# Fitting a minibinder to a bacterial replication protein

How does a small protein hold on to a surface that is oily in one place and charged in the next? That was the problem posed by this site on a replication protein from Gammaproteobacteria, where alanines and methionines lay among amides, lysines and acids. Covering nonpolar groups usually pays, but a polar group stripped of water needs a new partner.

The target sequence was: MMTEVNTQRTVLPISDAAFNNRVAMKQAYSKLSFQKRPTVLLTLTVKEPKGDHGNWLVSDELFIQKANLLLRWINAELYGRKFKKKEAGLTGFGCLEKQANQQPHTHLAITTRLAPKTIKKMKNALYQKIKKINLFEADGVDFQVIGGSDSDFWRVGAYIAKEGRMVTLGPDGII

The starting minibinder, 72 residues long, was: MRRLRDRYRVLPDEITVEVLYESERVVVLLFHVPAVPRRTGRLRRFLLMGRVPASEAEDAIRNAAAVVRRNV

Predicted structure:
Amino acid sequence: MMTEVNTQRTVLPISDAAFNNRVAMKQAYSKLSFQKRPTVLLTLTVKEPKGDHGNWLVSDELFIQKANLLLRWINAELYGRKFKKKEAGLTGFGCLEKQANQQPHTHLAITTRLAPKTIKKMKNALYQKIKKINLFEADGVDFQVIGGSDSDFWRVGAYIAKEGRMVTLGPDGII
Amino acid sequence: MRRLRDRYRVLPDEITVEVLYESERVVVLLFHVPAVPRRTGRLRRFLLMGRVPASEAEDAIRNAAAVVRRNV
Repeated sequence: MMTEVNTQRTVLPISDAAFNNRVAMKQAYSKLSFQKRPTVLLTLTVKEPKGDHGNWLVSDELFIQKANLLLRWINAELYGRKFKKKEAGLTGFGCLEKQANQQPHTHLAITTRLAPKTIKKMKNALYQKIKKINLFEADGVDFQVIGGSDSDFWRVGAYIAKEGRMVTLGPDGII
Repeated sequence: MRRLRDRYRVLPDEITVEVLYESERVVVLLFHVPAVPRRTGRLRRFLLMGRVPASEAEDAIRNAAAVVRRNV
């Protein structure tokens, strides 16, 4: 909340607004994490721009398009090519944000109930398939299995909560 | 990028909204969006998250169909 704003300053202090938004995001994501009890935290990272000159920025839309392609391949590996017809597939929630280099970045908490064998299969599929999408930094992908404690769910939610676009994962991909 | 509405017909009267966080300044909403495939298939339930200024939250909930249409 910005109180006592003085019009004599050239730049308004936005720390109160940013702080309130961060609190809202942390509380909302933690509540959702506690409700949905995610099993895997997935991180996707764009490759660093190449060349001498500055950034080649990836749009959020292109990032989501490629993330959805990756997720479709993983879903096909886990559930078969007709997973959408079977109402199967990974579900989740997350946040799409910008890294320091201004490239899009996402943390996605997977809420699908997954047996340990299926989690291993998912991890193997992820690392195999991400190499096929030029956009993503294969070394920047991260796959963490979430423990089952209440503190684990709280931490995952608070960790995902960034200043970014709130997204969900459903049968047709990230929205 | 193809939109969800290109493949599904949203059922606007069946949309429900959950409040994930509420304060004097900001409200975070979770929309439960039932939709029927435009081709053959079963009813699907999608989730959409959004944050709105607190002053707009009641209108967003009341007009959930319009909010969903703009975002899917």

However plausible they seem, the structures and binding effects here were all computed, and none was measured. Each candidate came from mutating the working design, the best binder up to that point, and was compared with it.

## The strands and their polar contacts

We began with Y8N and L20V together. The binder's Y8, in strand 1, had rested against target D172, and its L20, in strand 2, against target A28. Carrying both mutations, the binder was predicted to attach far less firmly. It could not be placed reliably on the target. Smaller side chains may have left gaps, but neither mutation could be blamed alone.

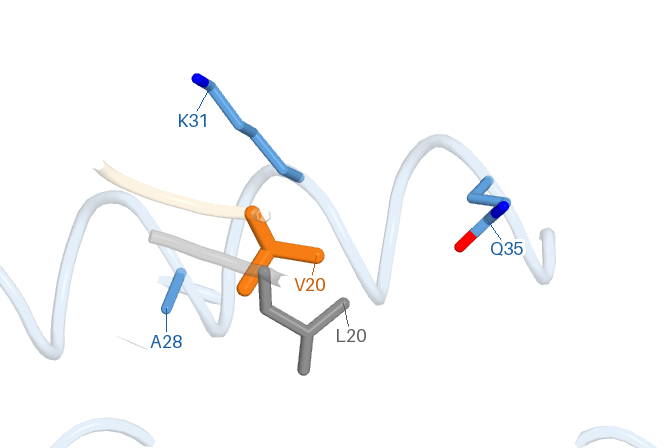
L20V is shown near target A28, K31 and Q35, with the old side chain gray, the new one orange and the target's residues blue. Throughout, dashed lines are the polar contacts of just the one model drawn; the text follows the consensus of the predictions, so the two can differ.

R44P replaced a strand 4 arginine that had formed a salt bridge with target E87, hydrogen-bonded to the backbone of target K84 and touched target P171. Versus the working design, this candidate was expected to be much the weaker binder. Proline kept only the P171 contact, the binder shifted, and contacts elsewhere fell away, including binder Y8 with target D172. Losing the arginine's polar bonds probably hurt, as might putting proline in a strand.

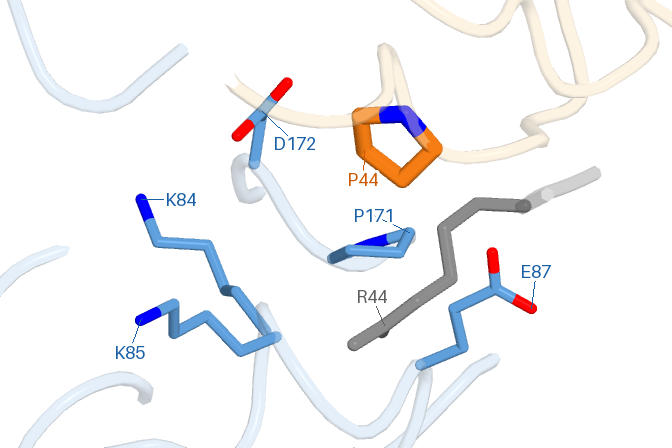
R44P is shown with target K84, E87 and P171.

Along the same strand, R51D reversed a charge. The arginine had lain against target N21 and M25, hydrogen-bonding to N21 and to the backbone of target G164. In the model, this candidate was a far worse binder than the working design. No dependable arrangement emerged; perhaps a short, charged side chain was too costly to bury beside a methionine.

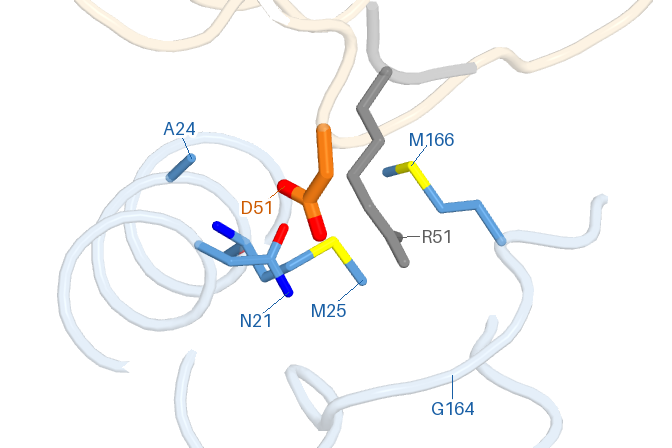
R51D is laid onto the earlier design's pose, near target N21, M25 and G164.

L20H changed only the strand 2 leucine that had met target A28. According to the prediction, it bound far worse than the working design. Its position on the target was uncertain, but a polar ring would plausibly be a poor cover for alanine's methyl group.

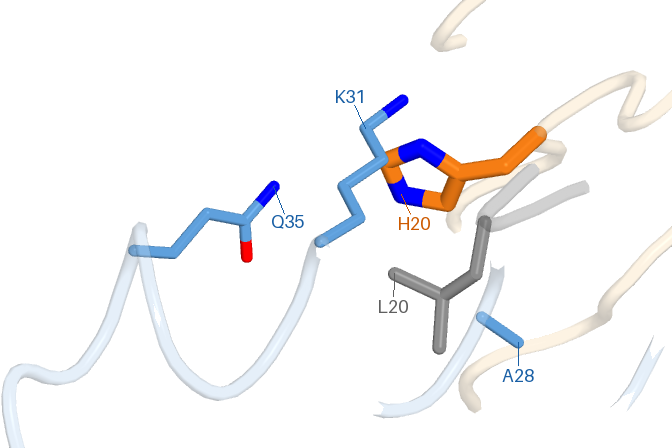
L20H is overlaid on the earlier pose beside target A28, K31 and Q35.

The next candidate combined V28A and R42Y. Binder V28, in strand 3, had nestled against target A24, A28 and M166, while R42, in a binder loop, had touched target E87. The modelled interaction lost a great deal of strength against the working design, and no trustworthy complex resulted. Thinner nonpolar packing or the loss of a positive charge near an acid could have been responsible.

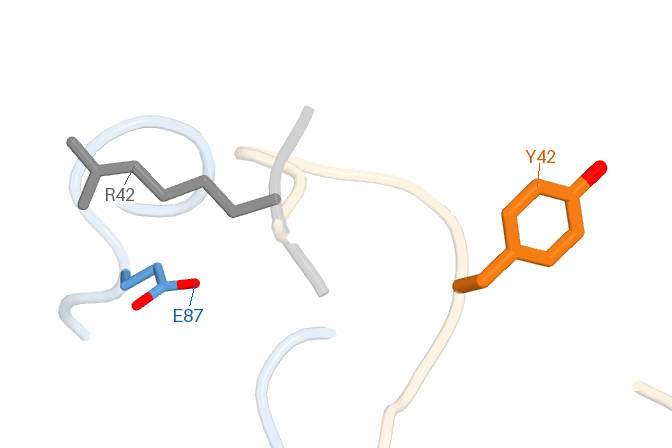
R42Y is overlaid on the earlier pose beside target E87.

## Around the target's L32 and M166

M49W altered a strand 4 methionine that had reached target Y29, L32, M166 and T168. With tryptophan there, the binder was expected to attach much less firmly. It found no convincing placement. A rigid double ring probably could not follow a space that suited a flexible chain.

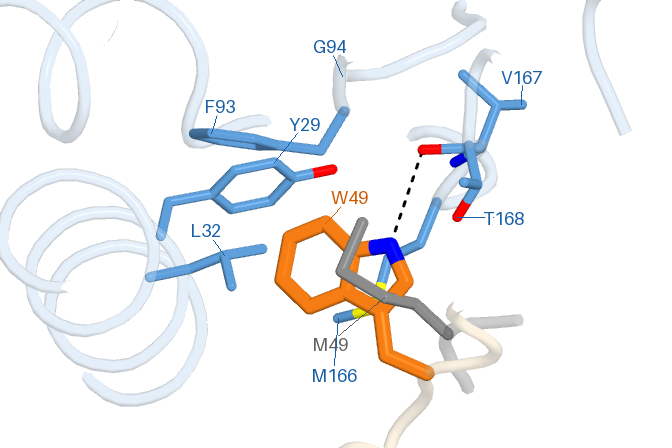
M49W is shown among target Y29, L32, M166 and T168.

L30I moved a branch point in a strand 3 residue that had only grazed target L32. Against the working design, this candidate was predicted to be the weaker binder. The isoleucine reached target M166, and binder L4 met target I175. However, binder Y21, V28 and R51 lost their respective contacts with target A28, M166 and G164. The gains apparently did not cover those losses.

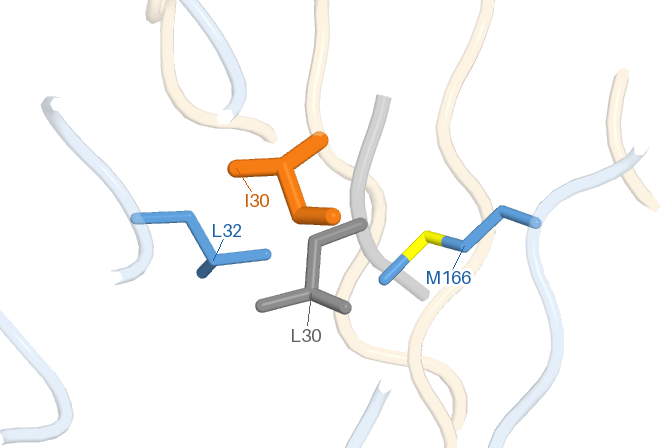
L30I is shown with target L32 and M166.

L30F put an aromatic ring at the same position, on the fringe of target L32. As computed, it was a far worse binder than the working design. There was no reliable complex to inspect, so crowding by the ring remained a guess.

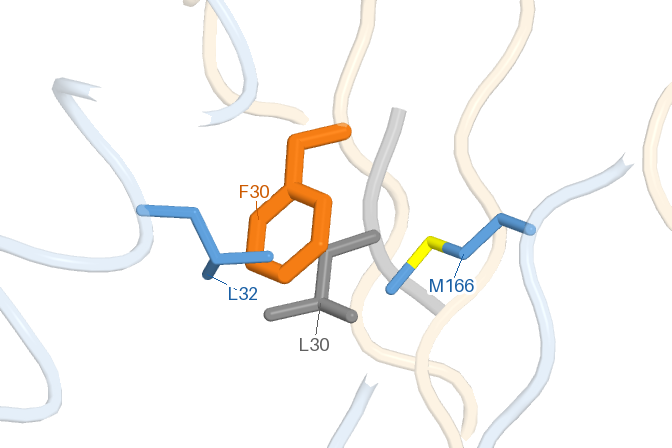
L30F is shown with target L32 and M166.

## The loops and neighbouring strands

L4E and R25I both fell in binder loops. The leucine had brushed target D172 and I175, and the arginine had leaned on target M1 and N20. The prediction had this candidate binding far worse than the working design. It sat differently, and neither new residue held a lasting contact. Glutamate may have been repelled by target D172, though the two effects could not be separated.

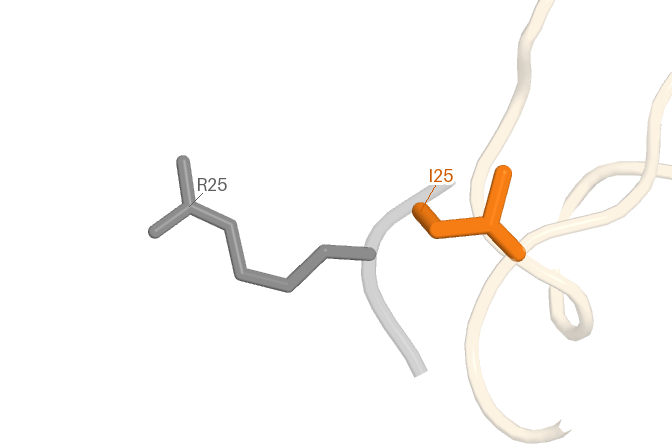
R25I is shown with the old binder laid onto the new pose and no target residue close enough to draw.

E18N and V28N introduced two amides. Binder E18, in strand 2, had hydrogen-bonded to target Q35, and binder V28 had covered target A24, A28 and M166. Carrying the pair, the binder was predicted to hold far less firmly, and its placement was unresolved. Both candidates that gave up this valine had fared badly, suggesting that its nonpolar bulk mattered, although each carried a second mutation.

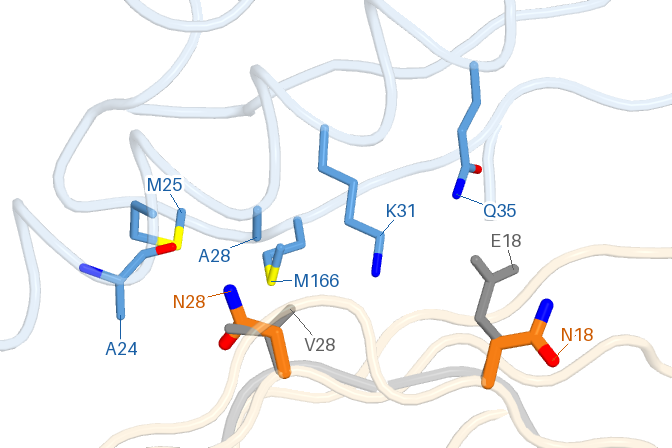
V28N and E18N are overlaid on the earlier pose, near target A24, A28, Q35 and M166.

M49P and R51M came together in strand 4, where the methionine had contacted the patch around target Y29 and M166, and the arginine target N21, M25 and G164. Versus the working design, this was by far the weaker binder in the model. No clear binding geometry appeared. Proline could have removed packing and distorted the strand, masking whatever methionine did at position 51.

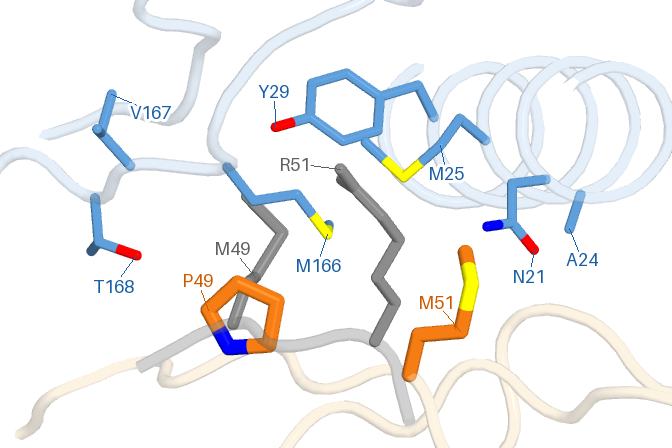
M49P and R51M are shown with target N21, M25, Y29 and M166.

Y8R and L47E added opposite charges. The tyrosine had touched target D172, while the strand 4 leucine had lain against target T168 and made a backbone hydrogen bond to it. This candidate was a far worse predicted binder than the working design. The glutamate formed a salt bridge with target K36 in place of the T168 contacts, and the arginine found no steady partner. As the binder shifted, its Y21 met target V23, but its R7 lost a salt bridge with target D172. The new ion pair may have drawn the strand out of alignment.

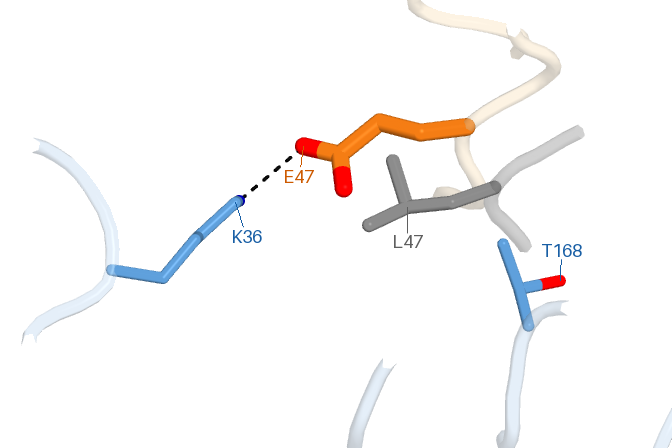
L47E is shown with target K36 and T168.

## The target's helical face and C-terminal stretch

L20Y returned to the binder leucine over target A28. By the prediction, it bound far worse than the working design, with no credible fit to the target. Taken with histidine and, less cleanly, valine, this suggested that leucine's particular size and shape suited the spot.

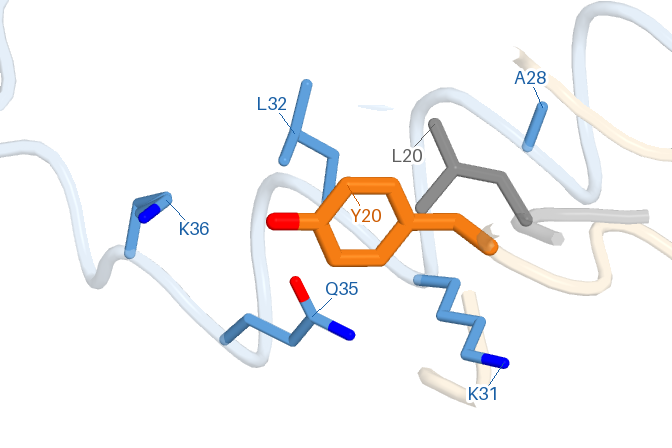
L20Y is overlaid on the earlier pose near target A28, K31, L32 and Q35.

F46P replaced the strand 4 ring that had rested on target P171 and I175. The computed interaction lost much of its strength against the working design. The complex could not be modelled with confidence. Proline lacks a backbone amide hydrogen and may have disrupted the strand. The working design was still the starting sequence.

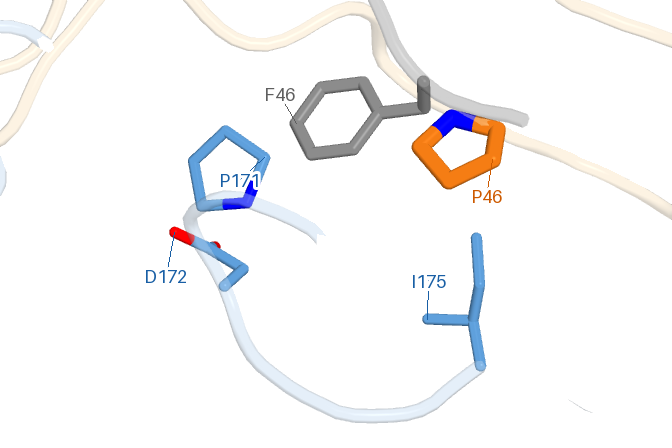
F46P is overlaid on the earlier pose near target P171, D172 and I175.

R51L exchanged the arginine that had touched target N21 and M25 and hydrogen-bonded to target N21 and G164. Carrying leucine, the binder was predicted to attach far more firmly, and this became the working design.

Leucine kept the packing against N21 and M25 without either hydrogen bond. The binder shifted, bringing its V28 onto target M25, L30 onto target M166 and F46 onto target T168. In exchange, its Y8 left target D172, V28 left target M166 and F46 left target P171. A compact, uncharged side chain probably cost less to bury here than arginine or aspartate, and may have let the sheet settle more favorably.

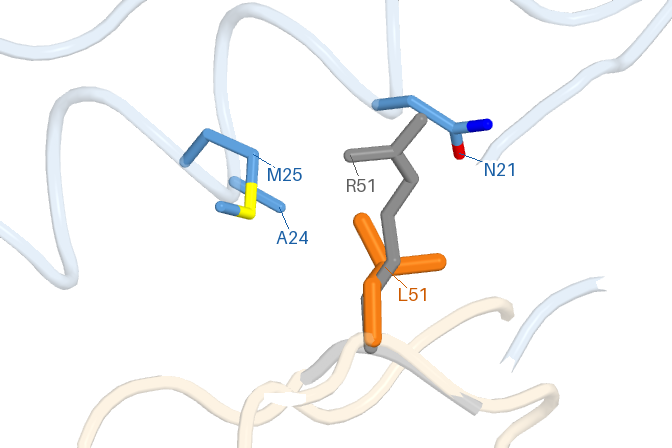
R51L is shown near target N21, A24 and M25, with the old binder laid onto the new pose.

On that background came R25K and L30V. The loop arginine now only skimmed target N20, while the strand 3 leucine lay against target M166. Versus the new working design, this candidate was expected to be the weaker binder, and it was set aside. In a shifted complex, lysine still skimmed N20, but valine had no lasting contact. Lost reach at position 30 was a plausible cause, though it was not tested alone.

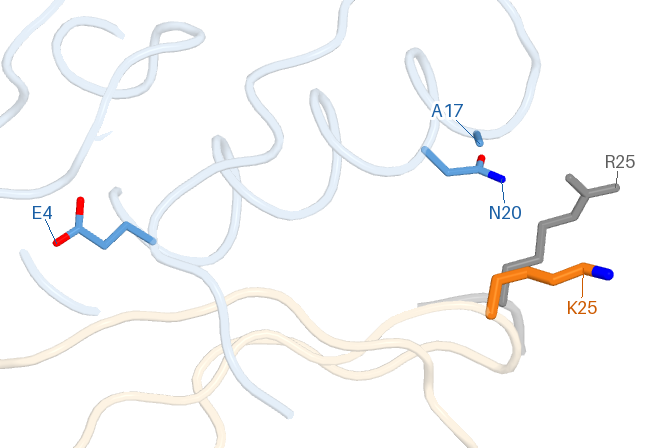
R25K is shown with target E4, A17 and N20.

F46I and R69L were also made on the R51L design. The phenylalanine had been touching target T168 and I175, whereas R69, in the binder's helix, had no regular partner on the target. According to the prediction, this candidate bound better than the working design, and both mutations were kept.

Isoleucine retained the I175 contact, and the new leucine still made no steady one. With another shift, binder M1 met target I64, binder R42 hydrogen-bonded to the backbone of target K85, and binder R44 formed a salt bridge with target E87. Binder R7 lost touch with target D172, and binder V19 lost its backbone hydrogen bond to target K31. A smaller residue at 46 may have allowed this adjustment, but neither mutation could take the credit alone.

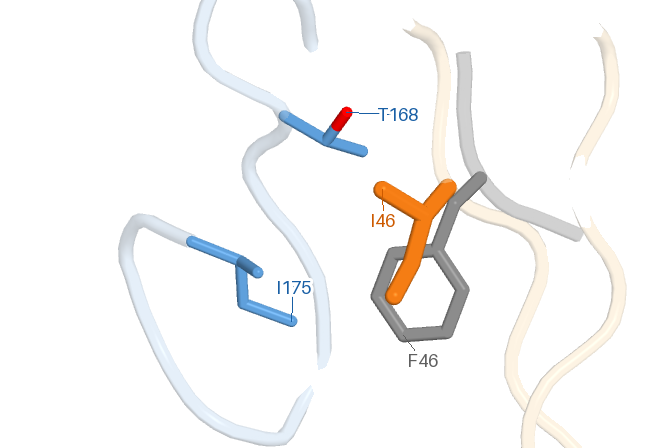
F46I is shown with target T168 and I175.

## The interface as a whole

The best design overall carried F46I, R51L and R69L. Its interface was modelled with confidence, and it was predicted to bind far better than the start.

Its sequence was: MRRLRDRYRVLPDEITVEVLYESERVVVLLFHVPAVPRRTGRLRRILLMGLVPASEAEDAIRNAAAVVLRNV

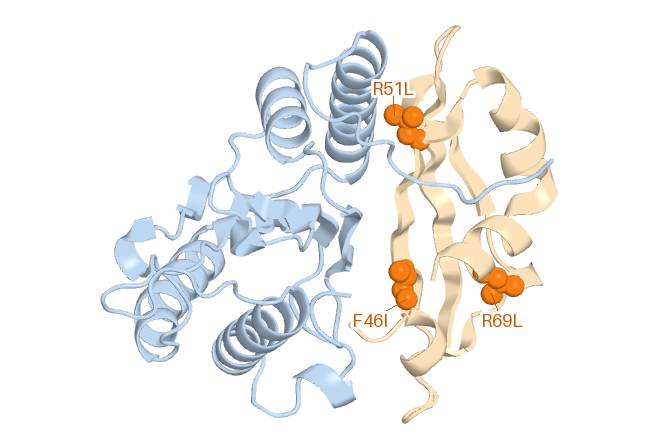
The final complex is shown with the target pale blue, the binder pale orange and the side chains changed by F46I, R51L and R69L as orange spheres.

So what did this target want? The predictions favored a core of medium-sized nonpolar side chains. The clearest case was leucine at binder position 51, against target N21 and M25. Beside it, binder M49, V28 and L30 together covered target A24, M25, A28, Y29 and M166, while binder L20 and Y21 lay along the target helix. Isoleucine at binder position 46, tested only alongside R69L, met target I175.

Around that core, the favored design kept its polar anchors: binder R42 and R44 toward target E87, binder Y8 and R44 toward target D172, binder E18 toward target Q35, and the backbone of binder L47 bonded to target T168.

The predictions argued against proline in strand 4, charge at binder position 51, aromatic rings at 20, 30 or 49, and branching next to the backbone at 30. Less certainly, since the mutations came in pairs, they also discouraged shrinking binder V28, making it polar, or placing an acid at binder position 4 or 47.